Q: The target is bacterial guanylate kinase: MERRLATDTDDGLLLIISGPSGVGKTTITRGVERSVPDSVFSVSATTRAKTDADVEGVDYHFVSDEEFERMRAADAFLETAGVYGKKYGTPRAWVVEQLKRGRLVILEIDVQGAMQVKGKMPEAFAVFILPPTEEVLLQRLRERKRESEEQIQKRFAAATREIAQARECGVYDVFIVNEKLDEALREAVKRVQAERARRRGK
The starting nanobody, numbered sequentially along its chain, is: QLQLVESGGGLVQAGGSMRLSCAASGSISNYDMGWHRQAPGKQRELVAAIVDDSTNYDDSVKGRFTISRDNTKNTVYLQMNSLKVEDTAVYYCARVDHGRGSPEFYWGQGTQVTVSS

Here is the predicted structure of the unmutated complex.
């Protein structure tokens, strides 16, 4: 029987952070990681070749195509993605173990990955980071309602297809506009801690 | 911030040829690069990619399209031959950045290719 450590808690939360390229989601993710002492970042498995610049177990878990397929067939991933024939996935067992220790587990994944994770772990807390220009533009276009939805979607889709998908898919609990990085980071941490507190009161 | 700008699109008759270019504001060396397309009412789909030392093609364009790159000019090309009406779409250039999490796509704004019969 494994002994509980004095630092173990029942306060685990799976945090998904998504956002379009260039919105600053990686900076916010690293900021949350540094700001929340009991947080850990989930290191993905990948079939891409390890380079001299990579550190095994820090950048990725580098696995063969064969091992990745064995893991996929055994349902060992919370989500997977394919990128030009290379595969990426979030190992489930490690995430579950960290959650049992009461940690904030951080996944930085796209909208398709978030949908997969929510399908397997509906209790995940999903946050989407928005650019200030795209959010303001969409709000203005829709508030006026004199332009057709087709015209609005064409202009918005040219640069922000992932944002539209994030709003439509229904998996995101919180949308945070990153206009000022320190404010967006504080809001992200605030929302995470509020959700953890809400769950404790149950 | 990386910018990708596609050019070379336009109107062409079926059977014709066209070359698309994608100029990057930063390095494309050591990154996977791709061309995608989105036809009206359809999802964006991969057309061709350069991955490490290899090229990949969608079956519908294999033998007709060739992807290449010039790392010294930070430019990716798509040579399209024997064009069909079904090739009509907005063509997008992409660069894939790897980090600790899921890889991140950087997209251009696209260039329209219209193939008339």
């Amino acid at each position: 029987m494994e002994r509980r450590l004095a630092t173990d808690t029942d306060d685990g939360l799976l945090l998904i952070i998504s956002g379009p390229s260039g919105v600053g989601k990686t900076t916010i993710t690293r900021g949350v990681e540094r700001s929340v002492p009991d947080s850990v970042f989930s290191v993905s498995a990948t079939t891409r070749a390890k380079t001299d610049a990579d550190v095994e177990g820090v950048d990725y878990h580098f696995v063969s195509d064969e091992e990745f397929e064995r893991m996929r067939a055994a349902d060992a991933f919370l989500e997977t993605a394919g990128v030009y024939g290379k595969k990426y996935g979030t190992p489930r067992a490690w995430v579950v173990e960290q959650l049992k220790r009461g940690r904030l587990v951080i996944l930085e994944i796209d909208v398709q990955g978030a949908m997969q994770v929510k399908g397997k772990m509906p209790e995940a807390f999903a946050v989407f980071i928005l650019p200030p220009t795209e959010e303001v533009l969409l709000q203005r276009l829709r508030e006026r309602k004199r332009e057709s939805e087709e015209q609005i979607q064409k202009r918005f889709a040219a640069a922000t297809r992932e944002i539209a998908q994030a709003r439509e898919c229904g998996v995101y609990d919180v949308f945070i506009v990153n206009e000022k990085l320190d404010e967006a980071l504080r809001e992200a941490v605030k929302r995470v801690q509020a959700e953890r507190a809400r769950r404790r009161g149950k | 911030q990386l910018q990708l700008v596609e050019s070379g699109g336009g109107l062409v008759q079926a059977g014709g040829s066209m070359r698309l270019s994608c100029a990057a504001s930063g390095s494309i060396s050591n990154y996977d690069m791709g061309w995608h397309r989105q036809a009206p009412g359809k999802q964006r789909e991969l057309v061709a990619a350069i991955v490490d030392d290899s090229t990949n093609y969608d079956d519908s364009v294999k033998g007709r399209f060739t992807i290449s790159r010039d790392n010294t000019k930070n430019t990716v090309y798509l040579q399209m031959n024997s064009l069909k009406v079904e090739d009509t779409a907005v063509y997008y250039c992409a660069r894939v950045d790897h980090g600790r999490g899921s890889p991140e796509f950087y997209w251009g704004q696209g260039t329209q290719v219209t193939v008339s019969s």

A: All structures and binding outcomes here are computed predictions, not measurements.

Q: Should I prioritize V96→P when choosing which binders to make?

A: No, predicted binding falls. In the binder's CDR3, V96 rests against target V83 and Y84. The proline variant has no reliable pose, so contacts cannot explain the drop. The starting design remains the parent, the best design so far.

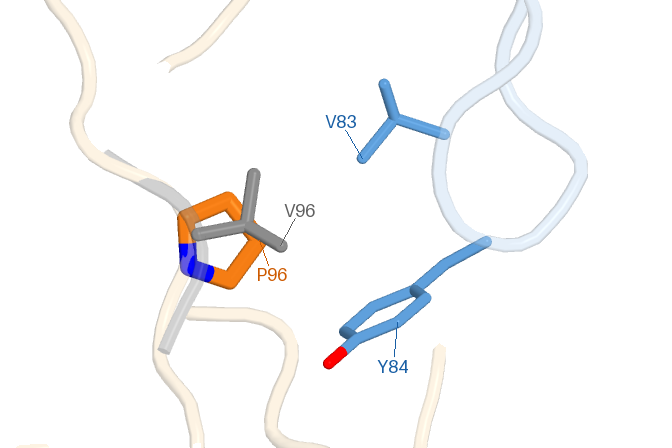
V96→P beside target V83 and Y84, with the old side chain gray, the new one orange and target residues blue. The close-ups each come from a single predicted structure, whose polar contacts are dashed; the discussion ignores those that don't recur across predictions.

Q: Does F105→L raise, lower or preserve binding?

A: It raises predicted binding, making this the new parent. Leucine keeps this CDR3 position against target V83 and Y84 but loses a backbone hydrogen bond to target S21. Elsewhere, binder R100 gains packing against target R30. The smaller hydrophobic side chain may let the loop settle more comfortably.

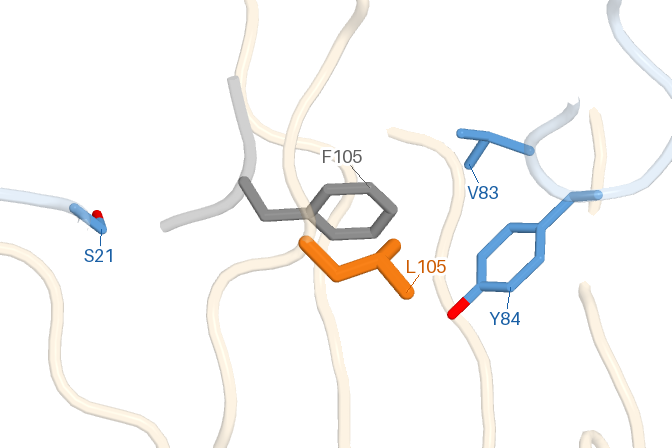
F105→L with target S21, V83 and Y84.

Q: Is the M33→D/R100→M/S102→I variant a poorer binder than the parent?

A: Yes, it is predicted to be far poorer, with no dependable pose. In the parent, CDR1's M33 and CDR3's S102 only graze the target, while R100 lies against target F41 and forms a salt bridge with E33 on a target helix. Methionine cannot keep that bridge, though any of the edits could be responsible.

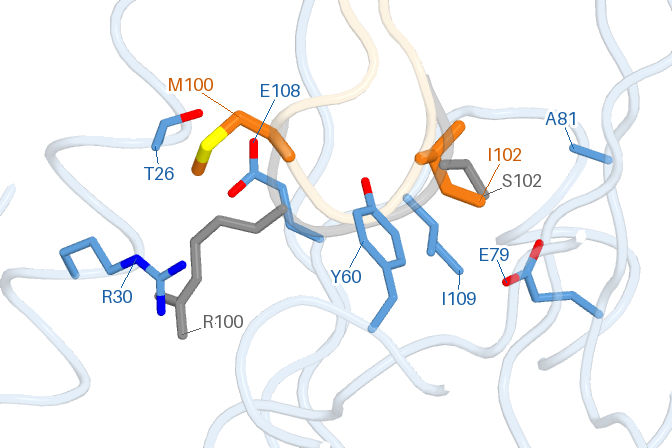
R100→M/S102→I with target R30, Y60, E108 and I109.

Q: Does the nanobody bind worse after G34→P?

A: Yes, modelled binding is worse. In CDR1, G34's backbone hydrogen-bonds to target Y84. Proline, which has no amide hydrogen, packs against Y84 instead, and binder A49 and V51 lose their contact with that tyrosine. The new packing apparently does not repay those losses.

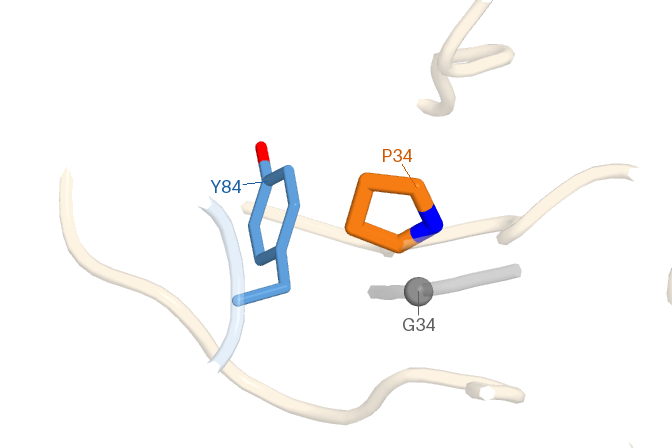
G34→P beside target Y84.

Q: How does predicted affinity change with G34→D/A49→S/S102→A?

A: Predicted affinity falls sharply, and the variant cannot be placed reliably. Binder G34 and CDR2's A49 both meet target Y84, so added charge and polarity may suit its ring poorly. The loss of binder S102's hydroxyl cannot be judged separately.

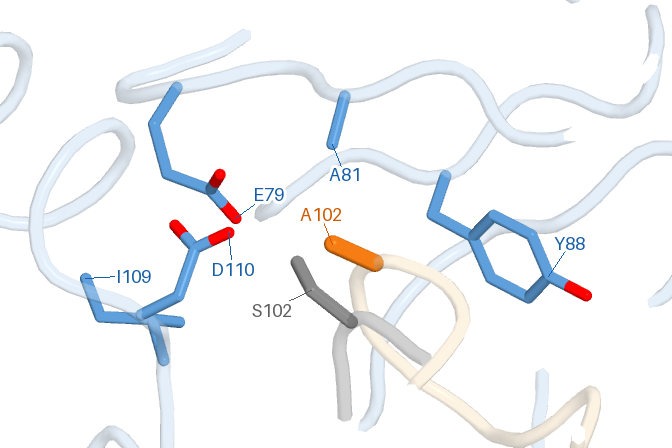
S102→A overlaid on the parent's pose, with target E79, A81, Y88, I109 and D110.

Q: Does V96→W improve binding?

A: No, predicted binding is far worse, and no convincing pose emerges. Tryptophan is probably too bulky for the space valine fills against target V83 and Y84.

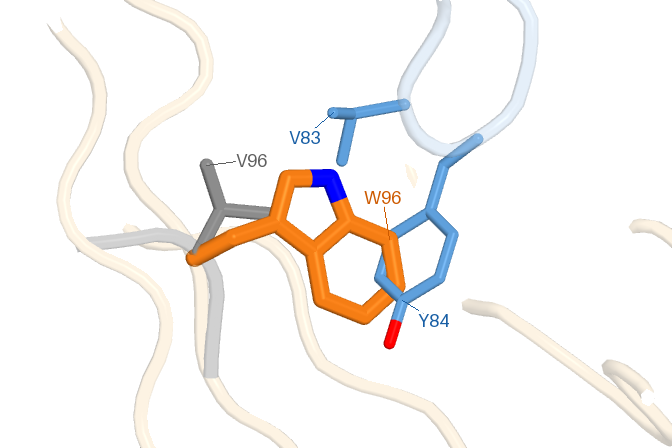
V96→W overlaid on the parent's pose, with target V83 and Y84.

Q: Is D32→Y worth prioritizing?

A: No, expected binding drops steeply. In CDR1, D32 touches target Y84 and forms a salt bridge with target K86. The variant's pose is uncertain, but losing the charge and adding a large ring could both hurt.

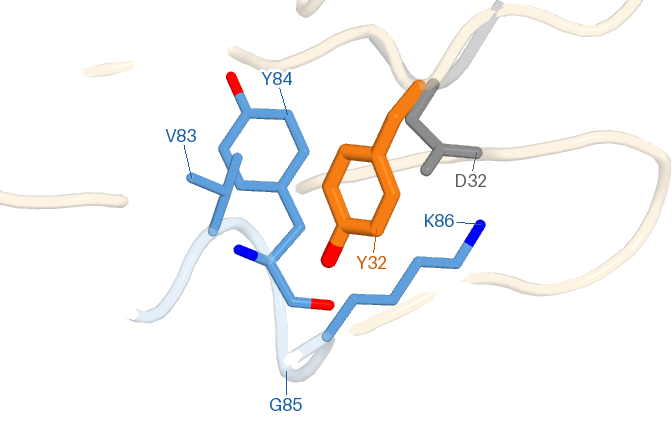
D32→Y overlaid on the parent's pose, with target V83, Y84, G85 and K86.

Q: Does D32→V raise, lower or preserve binding?

A: It greatly lowers predicted binding, again without a trustworthy pose. Valine is close to aspartate in size, which suggests that the lost pairing with target K86 matters more than bulk.

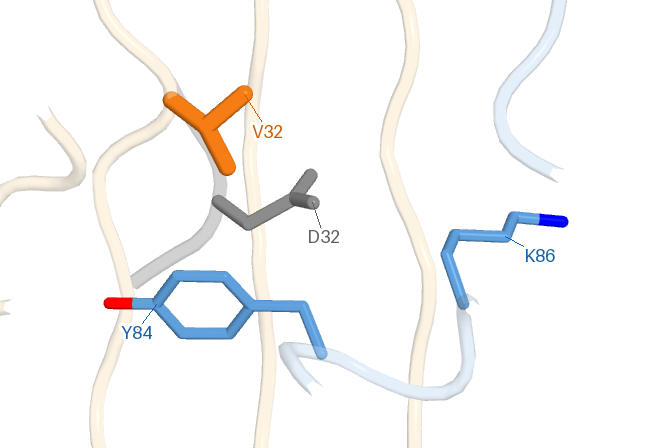
D32→V with target Y84 and K86.

Q: Is the S102→T variant a poorer binder than the parent?

A: No, it is predicted to bind better and becomes the parent. Where serine only brushes the target, T102 makes a backbone-to-backbone hydrogen bond with target strand residue E108 and nestles against I109 and D110 just beyond it. Threonine's extra methyl may add packing and steady an extended backbone.

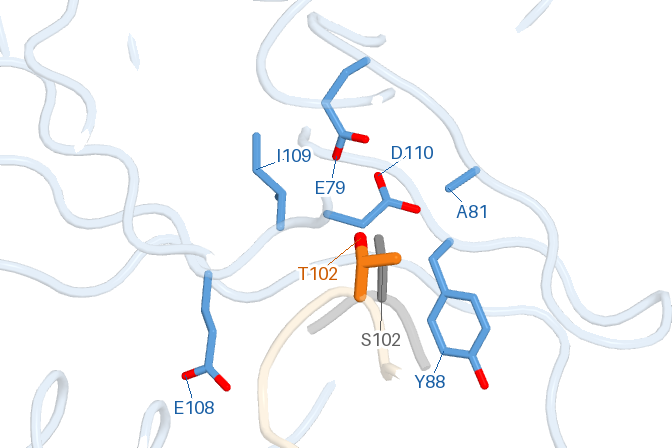
S102→T with target Y88, E108, I109 and D110.

Q: Is binding worse after A49→V/D52→S/G99→E?

A: Yes, predicted binding is worse. In CDR2, V49 still meets target Y84, but S52 gives up a salt bridge to target K86, and binder D32 loses its own bridge too. In CDR3, E99 loses glycine's backbone hydrogen bond to target Y60. Releasing K86 is a plausible cost, though no edit is isolated.

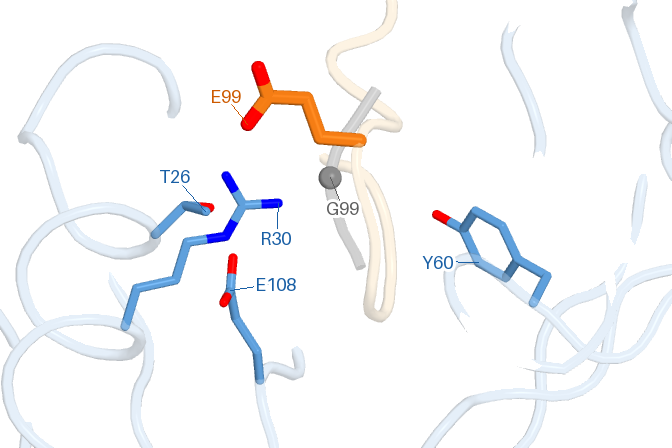
G99→E with target T26, R30, Y60 and E108.

Q: Describe the change in predicted affinity from G34→L/R100→W/G101→Y.

A: Predicted affinity falls a long way, leaving no credible pose. In the parent, G34 skims target Y84, R100 bonds to target T29 and E33, and G101's backbone hydrogen-bonds to target Y60. Enlarging both glycines may crowd the interface, while tryptophan removes arginine's charge; their effects cannot be separated.

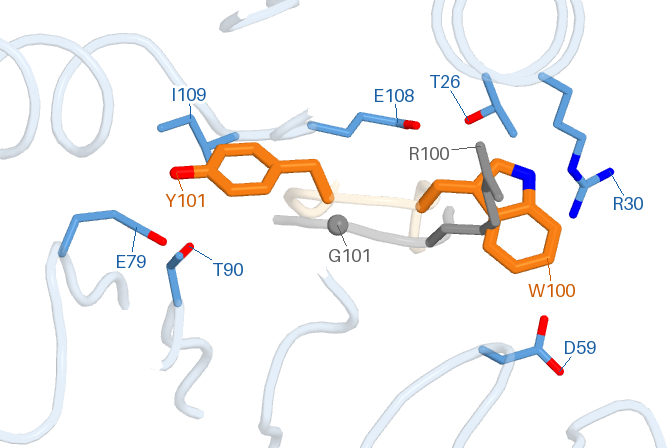
R100→W/G101→Y overlaid on the parent's pose, with target T26, R30, D59, E79 and E108.

Q: Does N56→D/V96→P/E104→A improve binding?

A: Yes, predicted binding improves, and all three edits pass into the new parent. CDR2 position 56 makes no lasting target contact before or after. Binder P96 meets target V83 and Y84 as valine does, although this edit alone fares worse in the starting design.

In CDR3, E104 pairs with target K25 but also sits near the negative charge of target E162. Alanine instead lies against target P20 and S21, while binder D97 takes over the K25 salt bridge and binder R100 gains one with target E108. Relieved repulsion may help, but no single edit can take the credit.

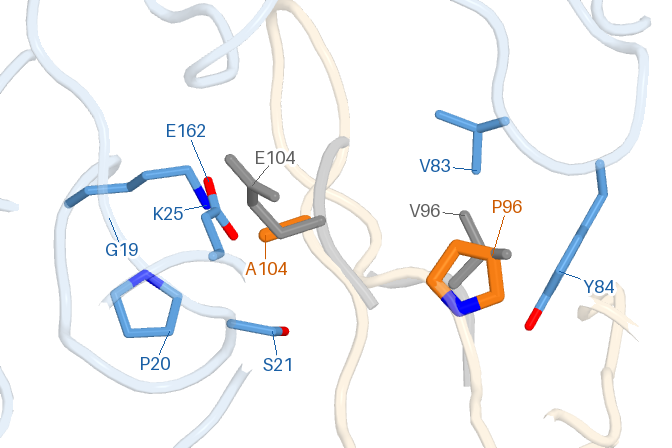
V96→P/E104→A with target P20, S21, K25, V83, Y84 and E162.

Q: Should I prioritize L105→Y?

A: No, modelled binding falls. Leucine touches target Y84, and tyrosine also reaches target V83, but binder D97 loses its hydrogen bond to target S21 and its salt bridge to target K25. As with phenylalanine, an aromatic ring seems to suit this position less well than leucine.

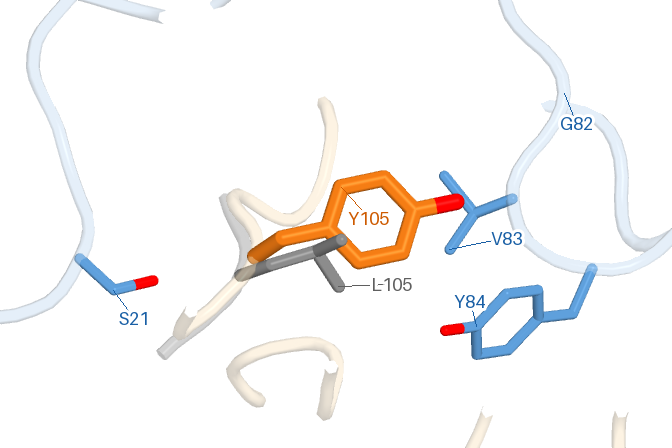
L105→Y with target S21, G82, V83 and Y84.

Q: Does G99→Y raise, lower or preserve binding?

A: It lowers predicted binding. Both residues only skim target T26 and Y60, so the contacts do not explain it. CDR3 may need glycine's flexibility here.

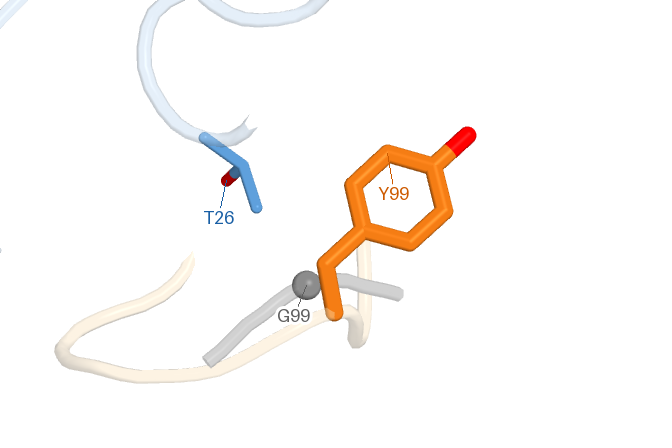
G99→Y beside target T26.

Q: Is the P96→Y variant a poorer binder than the parent?

A: Yes, far poorer in the prediction, with no settled pose. Proline fits against target V83 and Y84, where tyrosine, like tryptophan, probably lacks room.

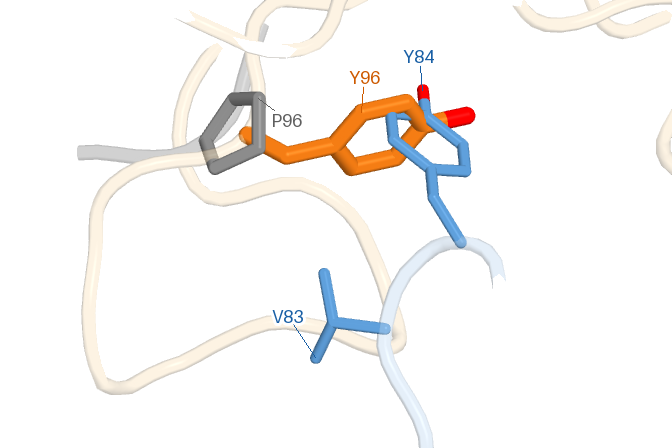
P96→Y overlaid on the parent's pose, with target V83 and Y84.

Q: Which design comes out best overall?

A: The N56→D/V96→P/S102→T/E104→A/F105→L variant is predicted to bind far better than the start, with moderate confidence in its interface. Its sequence is: QLQLVESGGGLVQAGGSMRLSCAASGSISNYDMGWHRQAPGKQRELVAAIVDDSTDYDDSVKGRFTISRDNTKNTVYLQMNSLKVEDTAVYYCARPDHGRGTPALYWGQGTQVTVSS

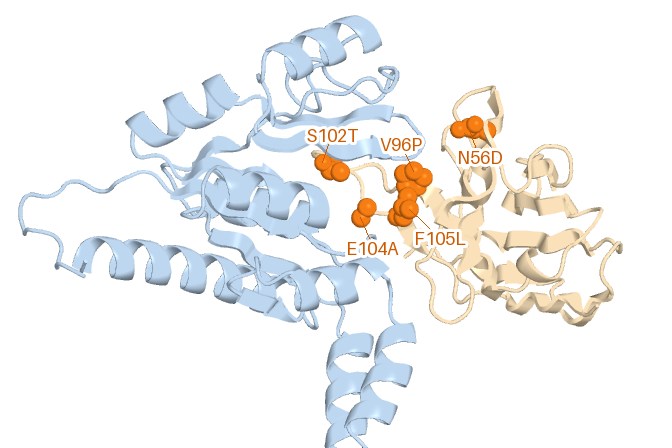
The final complex, with the target pale blue, the binder pale orange and side chains that differ from the start as orange spheres.

Q: What does this target want from a binder?

A: The predictions favor a close fit around target Y84, supplied by binder D32, H36, L46, A49, P96 and L105. Position 96 suits a compact side chain, and 105 suits leucine over an aromatic ring.

They also favor matched charges: binder D32 and D52 for target K86, binder D97 for target K25, and binder R100 for target E33 and E108. Further along CDR3, threonine at 102 fits against target E108 to D110, and the best design places a small, neutral A104 beside target P20 and S21.

They argue against large rings at binder position 96, removing the charge at 32 and replacing the glycines at 34 or 99. Changes at 52, 100 and 101 also look risky, though that evidence comes only from combined edits.